Researcher: The target is the riboflavin biosynthesis protein RibD C-terminal domain protein: MRKLIYGINVSLDGCCDHTKFSGGDDIHDYFRELMLDVDLIIYGRKTYELMVPFWPQVAHAQSMNKSANAFASTFASIKRLLVSRTINQIDDEYTTLIKDNLQEEILKLKQQPGKSISTGGIELPARLIELGLVDEFHILVHPVIVGEGRRLFTEMHLPENLGLNLTATKTLPSGCIALRYEKA

The starting nanobody, numbered sequentially along its chain, is: AVQLQASGGGFVQPGGSLRLSCAASGFTFSGYIMGWFRQAPGKEREFVSYISASNSVTYYEDSVKGRFTISRDNSKNTVYLQMNSLRAEDTATYYCAAGYFPFNGGLSFVYWGQGTQVTVSS

Folding the sequences together gives this model.
């Protein structure tokens, strides 16, 4: 079965509010390396609209630094699923729309041969975790304490604790720590 | 050369309104997230709002939500901030910035304007 993986940036105190910290070259390199084993990305509407207008154009123009351009090229080469009830058409040949039956559609994809499936954002991954569909958690912890804002993993209902096994750690030059967990 | 030229600041009484504009040149505006920040004297720069490239995703800091509205016109390479119901604590230099999402959260602003002064005084 294909794995569904969730990658996310978080502060030391659990904030995932994207307005409270920023990226850098080692972060681009880390997530690009993660995506080399990914052949499908699943996004909700907000994350899709923040990523997809920008990164493919960077890949085309090679308009940023080396690390960002490499990330852009890797991102742009991967097919996307958009989960949205409100968007009616997609003008991006790399994107397929899913409006309904999220669990059934994801289970079909996981039964197919292929590389890993990646997801991102906050709301859609929370639904996928609640459904038991996320196999791996790739948490990049930033060396910052925010003390406020949206907190990772608090916008979901789990009937019981979800146990995880630590399978890898890595320290980045920025002082970030990458944690890889698998479902127990 | 990349330029972000903010304008529209000024003096206004509490409860008044101002509209800031930020004209961009030297980069492909339509792909970037555009944002507004502010910095009061003696304080750190703080986030105000951003708008996605497609105008369909907006975010506002809690203190300005319901009073401020961000918008953009990609045909004019311009981002706007409509500020209503202004308060003394909104007094600051307002900066526009262009940014992007590196991956799955985390926002990075890479181009910055020089700012425009907003003064709310009774």

Modeller: All structures and shifts in binding described here are computed predictions, unconfirmed by measurement.

Researcher: The first step is Y100->K in the binder's CDR3, where the tyrosine rests against target H28, F54, W55 and M64. What happens?

Modeller: The modelled interaction gets weaker, so the start remains our reference, the best design so far. No reliable pose emerges. A flexible, charged lysine probably suits this largely aromatic patch less well than a ring does.

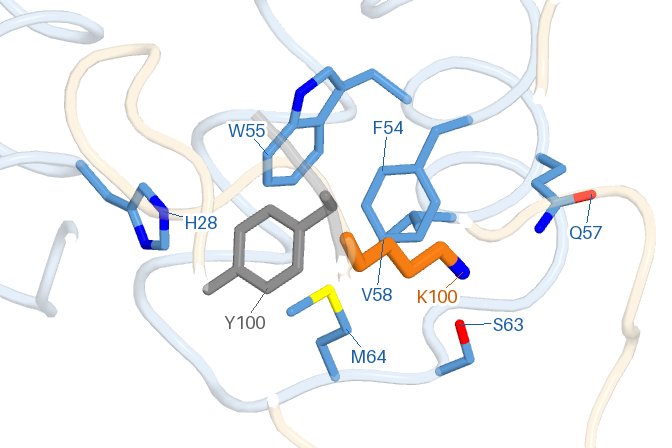
Y100->K overlaid on the reference pose, with the old side chain gray, the new one orange and target residues, including H28, F54, W55 and M64, blue. Dashes in these pictures mark polar contacts in a single prediction; the description keeps to bonds found in a majority of the models.

Researcher: What about G31->S with I33->E in CDR1? The glycine grazes target P53, F54 and Q57, and the isoleucine lies against target L50.

Modeller: The modelled interaction becomes much weaker, and the binder cannot be placed with confidence. A carboxylate beside hydrophobic L50 is a plausible cause, though the serine may contribute.

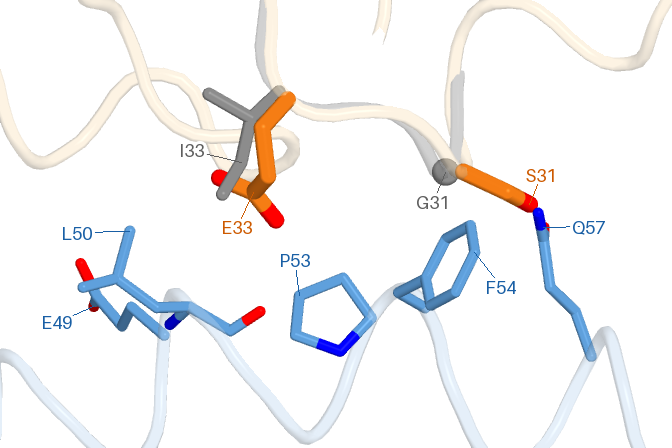
G31->S and I33->E overlaid on the reference pose, near target L50, P53, F54 and Q57.

Researcher: And G106->F with L107->Y in CDR3? G106 brushes target H18 and F21, while L107 forms backbone hydrogen bonds with both and leans on H18.

Modeller: This pair makes the modelled interaction much weaker, with no dependable pose. Adjacent large rings may crowd the loop, but neither can be blamed individually.

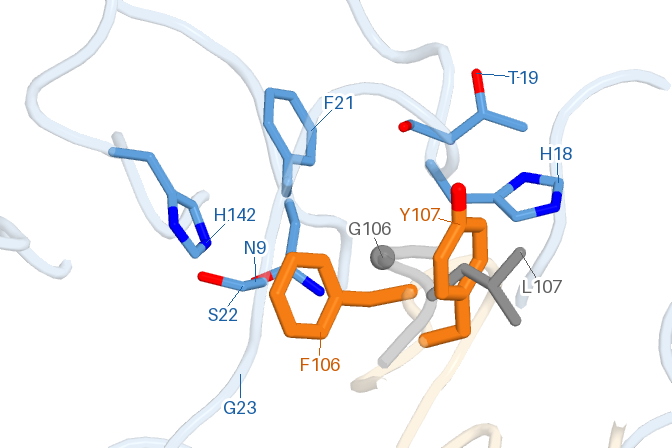
G106->F and L107->Y with target N9, H18, T19, F21 and H142.

Researcher: How does Y32->N with Y50->D fare? Y32 in CDR1 touches target F54. Y50 in CDR2 touches target H18 and T19 and hydrogen-bonds to H18.

Modeller: The modelled interaction is far weaker, and the pose is uncertain. Both changes trade a broad ring for a short polar group, which likely gives up packing against the target or within the binder.

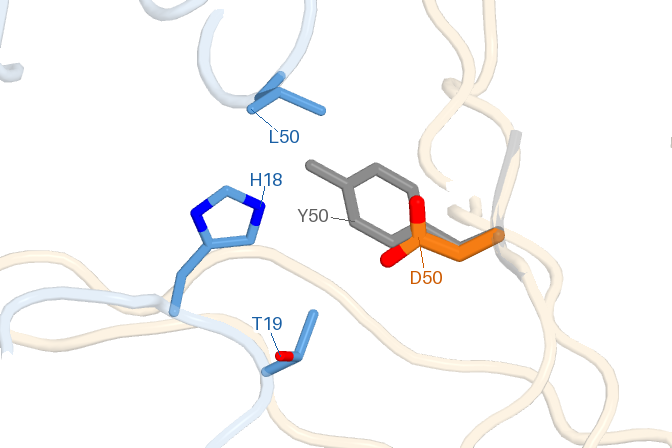
Y50->D overlaid on the reference pose, beside target H18, T19 and L50.

Researcher: Suppose the change is Y100->W, at the tyrosine that meets target H28, F54, W55 and M64?

Modeller: It weakens the modelled interaction, and the start stays the reference. There is no trustworthy pose to inspect, but being aromatic is apparently not enough. The larger indole may fit the space poorly.

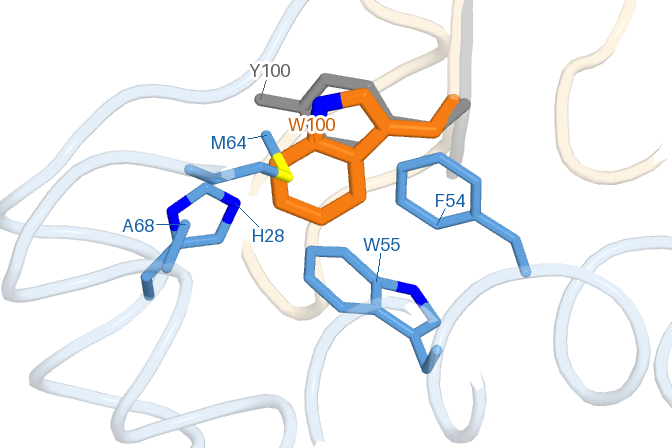
Y100->W overlaid on the reference pose, among target H28, F54, W55 and M64.

Researcher: What comes of P102->M? This CDR3 proline sits against target G23 and H28.

Modeller: The modelled interaction gets much stronger, and this variant becomes the reference. M102 lies along the target loop at F21, S22 and G23. Binder N104 gains a hydrogen bond to the backbone of target T119, while binder Y50 loses its hold on target H18. Methionine may follow the target loop better, and removing proline may also let CDR3 settle differently.

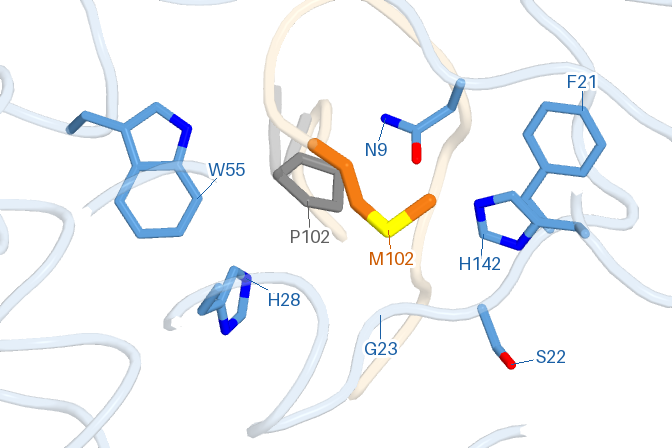
P102->M with target F21, S22, G23 and H28.

Researcher: Next door is F103->G. The ring contacts target G7, F31, M35 and F71, and its backbone hydrogen-bonds to target N9. What follows?

Modeller: The modelled interaction is about the same, so the reference stands. G103 only skims target M51. Binder N104 picks up a backbone hydrogen bond to N9 and contact with F31 but leaves target G120, and binder L107 loses its backbone bond to target H18. N104 may partly compensate, though the contacts do not fully explain why the ring is dispensable.

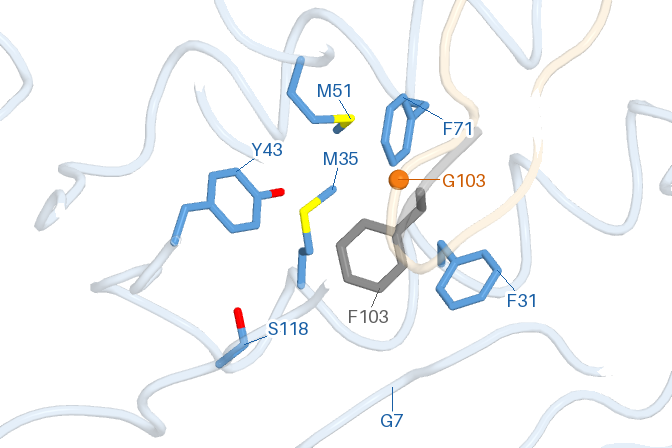
F103->G with target G7, F31, M35, M51 and F71.

Researcher: What does G31->H do, where the glycine only just reaches target P53, F54 and Q57?

Modeller: It leaves the modelled interaction essentially unchanged and is not kept. H31 rests on Q57, while binder Y100 loses contact with target H28, so gain and loss may cancel.

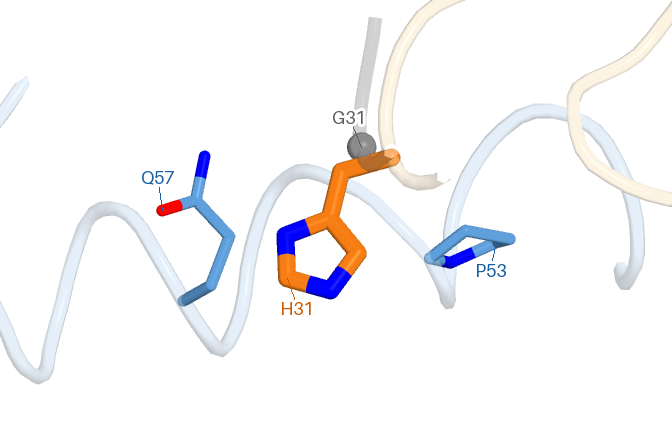
G31->H beside target P53 and Q57.

Researcher: Take G31->I at that same glycine, together with N104->E in CDR3. The asparagine hydrogen-bonds to target Y43 and the backbones of G7 and T119, and touches G120.

Modeller: The modelled interaction gets stronger, and both changes join the reference. I31 settles against target F54 and Q57. E104 contacts target G7, I8 and F31 and hydrogen-bonds through its backbone to N9. Added hydrophobic contact in CDR1 or backbone pairing in CDR3 could be responsible. No salt bridge appears, so there is no clear case for crediting the charge.

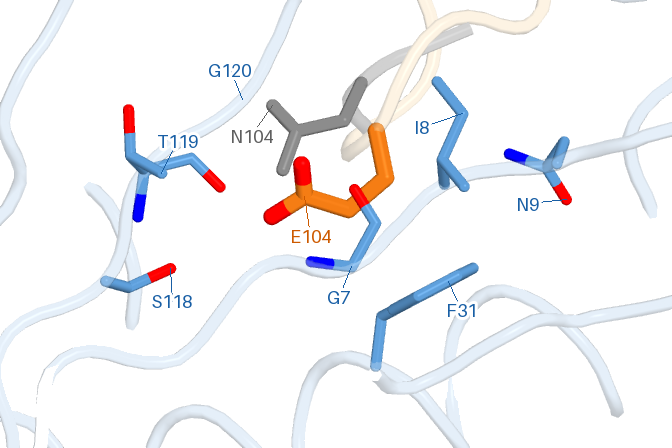
N104->E with target G7, I8, N9 and F31.

Researcher: How about V57->I with Y100->D? The CDR2 valine touches target K46 and E49, and the tyrosine still meets target H28, F54, W55 and M64.

Modeller: A much weaker modelled interaction results, and neither is kept. I57 retains only K46, and D100 only F54 and W55. Binder A53 leaves target P53, binder S56 loses its backbone bond to target R45, and binder E61 comes near the like-charged target E148. Burying aspartate against aromatic rings is probably costly, although the isoleucine could also disturb CDR2.

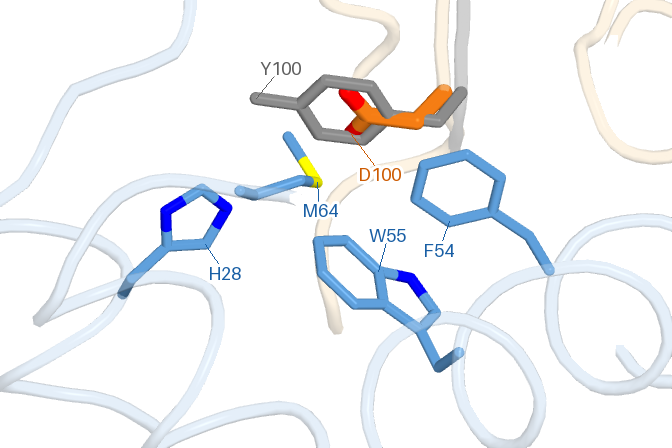
Y100->D among target H28, F54, W55 and M64.

Researcher: And L107->Y alone? The leucine now touches target H18 and T19, pairing its backbone with that of H18.

Modeller: The modelled interaction holds about level, and leucine stays. Y107 keeps those contacts, reaches target D17 and L50, and hydrogen-bonds to D17. Binder F109 gains target T19, but binder F101 loses H18, and binder E61 approaches target E148. These shifts may offset each other.

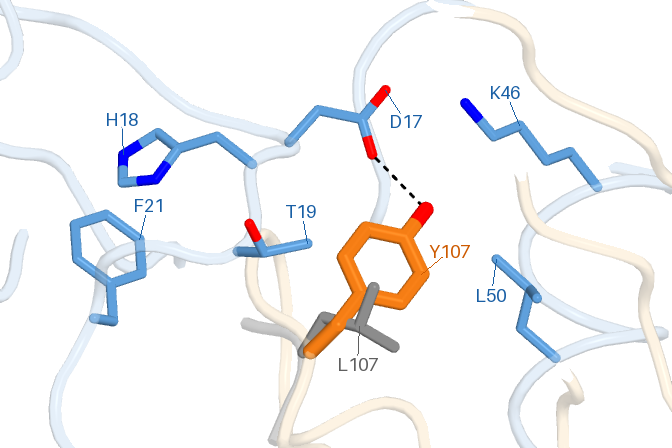
L107->Y with target D17, H18, T19 and L50.

Researcher: What is predicted for Y32->P, at the CDR1 tyrosine lying against target F54?

Modeller: The modelled interaction gets far weaker, so the change is dropped. P32 still touches F54, and binder S30 gains a backbone hydrogen bond to target Q57. However, binder I31 loses F54 and Q57, and binder A53 loses target P53. Proline's constrained backbone probably reshapes CDR1 and displaces its neighbours.

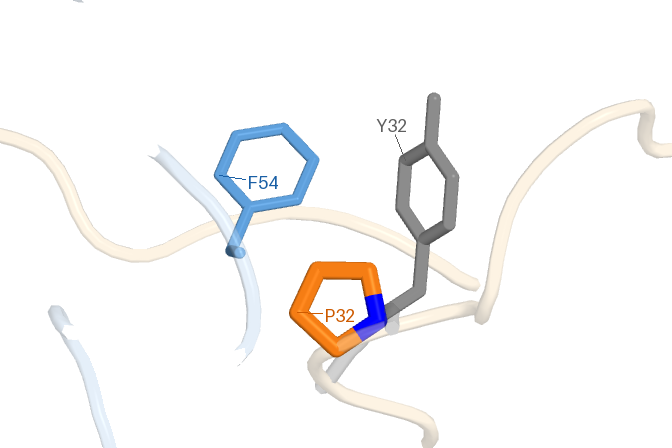
Y32->P beside target F54.

Researcher: Consider I33->Y with Y100->F. The isoleucine contacts target L50, and the tyrosine target H28, F54, W55 and M64.

Modeller: Together they leave the modelled interaction much weaker, and the reference stands. F100 preserves the tyrosine's contacts, whereas Y33 finds no stable partner and binder A53 loses target P53. Binder E104 shifts from target F31 to G120 and hydrogen-bonds to the backbone of G121. This suggests that a bulky ring fits poorly at 33, but a cost from the missing hydroxyl at 100 cannot be excluded.

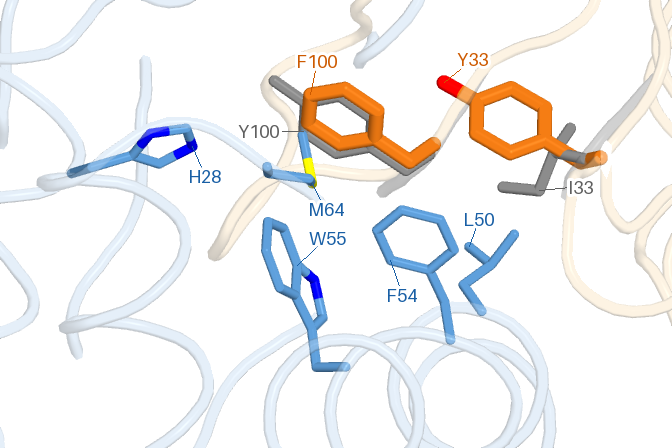
Y100->F and I33->Y with target H28, L50, F54, W55 and M64.

Researcher: What about N55->G with L107->I? N55 in CDR2 has no lasting target contact. L107 touches target H18 and T19 and shares a backbone hydrogen bond with H18.

Modeller: The modelled interaction grows stronger, making this the reference. G55 also has no lasting contact, and I107 keeps its packing and backbone bond with H18 but leaves T19. Binder I31 gains target P53 and binder F103 gains target F75, although binder E61 nears target E148. The benefit may be indirect, from glycine easing a turn or the branched isoleucine steadying CDR3.

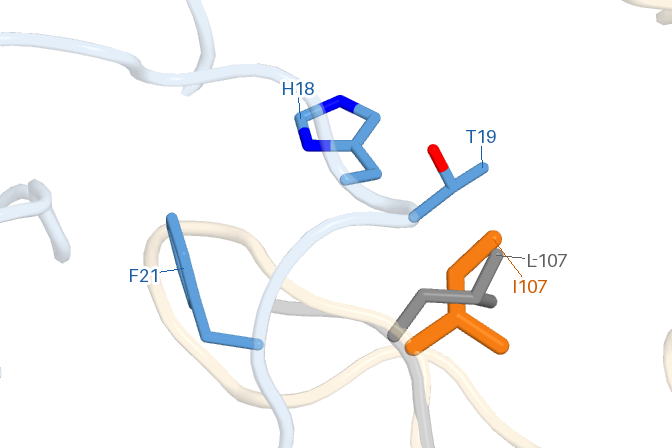
L107->I with target H18, T19 and F21.

Researcher: How does G106->F do by itself, where the glycine lightly touches target H18 and F21?

Modeller: There is little difference in the modelled interaction, so glycine stays. F106 spreads across target N9, H18, F21, S22, G23 and H142. Binder M102 trades target S22 for H28, and binder E104 gains target G120 and a bond to the backbone of G121. Meanwhile binder F103 loses target F75, and binder G105 its backbone bond to N9. Making room for the ring may cost as much as it brings.

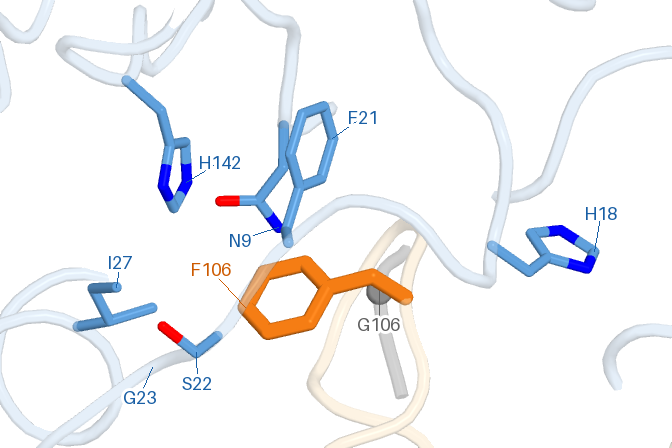
G106->F with target N9, H18, F21, S22, G23 and H142.

Researcher: And I31->T with G106->S? The isoleucine covers target P53, F54 and Q57, and the glycine grazes target H18 and F21.

Modeller: The modelled interaction gets weaker, and neither is carried forward. T31 keeps the same partners, and S106 rests on F21. Binder E104 and F109 gain target G120 and T19 respectively, but binder M102 loses target S22, and binder Y59 loses T19 and its hydrogen bond to target D17. Either those losses or threonine's smaller hydrophobic surface could explain it.

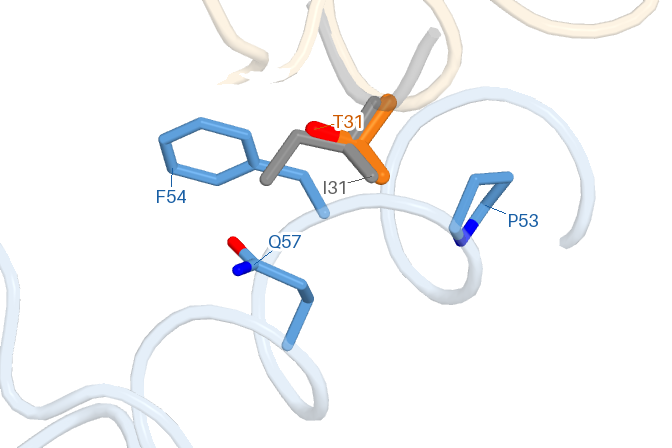
I31->T beside target P53, F54 and Q57.

Researcher: Which design ranks best overall?

Modeller: The one carrying G31->I, N55->G, P102->M, N104->E and L107->I. Its modelled interaction is much stronger than the start's, and its interface is confidently predicted. Its sequence is: AVQLQASGGGFVQPGGSLRLSCAASGFTFSIYIMGWFRQAPGKEREFVSYISASGSVTYYEDSVKGRFTISRDNSKNTVYLQMNSLRAEDTATYYCAAGYFMFEGGISFVYWGQGTQVTVSS

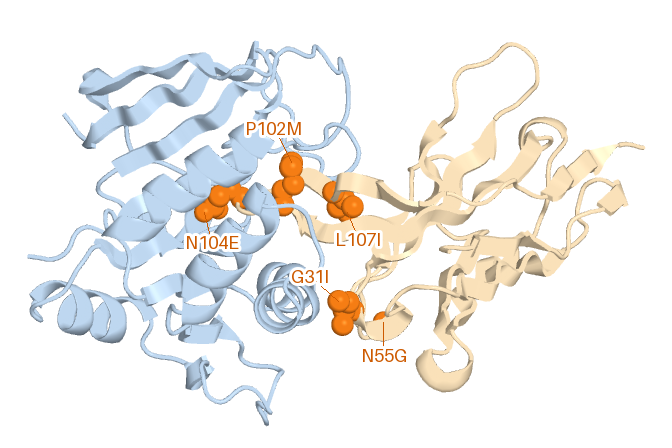
The whole final complex, with the target pale blue, the binder pale orange and side chains that differ from the start as orange spheres.

Researcher: What does this target want from a binder?

Modeller: The predictions favor an interface carried largely by CDR3. Methionine at 102, along target S22 and G23, is the only gain traced to a single change. Tyrosine is preferred at 100, against target H28, F54, W55 and M64, with binder F101 alongside on target H18, L50 and M51. Backbone hydrogen bonds tie binder residues 103 to 105 to target N9, and 107 to target H18. The ring at 103 sits among hydrophobic residues, yet was dispensable in the background where it was removed.

Outside CDR3, the predictions favor isoleucines at 31 and 33 and tyrosine at 32, covering the target's helical surface from L50 to Q57, while binder S54 and S56 hydrogen-bond to target E49. The support for I31 is shared with E104, as that for G55 is with I107.

They argue against lysine or tryptophan at 100 and proline at 32. Paired changes also cast doubt on aspartate at 50 or 100 and on charge or bulk at 33. Rings at 106 and 107 fare badly together in the starting design and bring no gain singly in later ones, so extra contact alone does not ensure a stronger predicted interaction.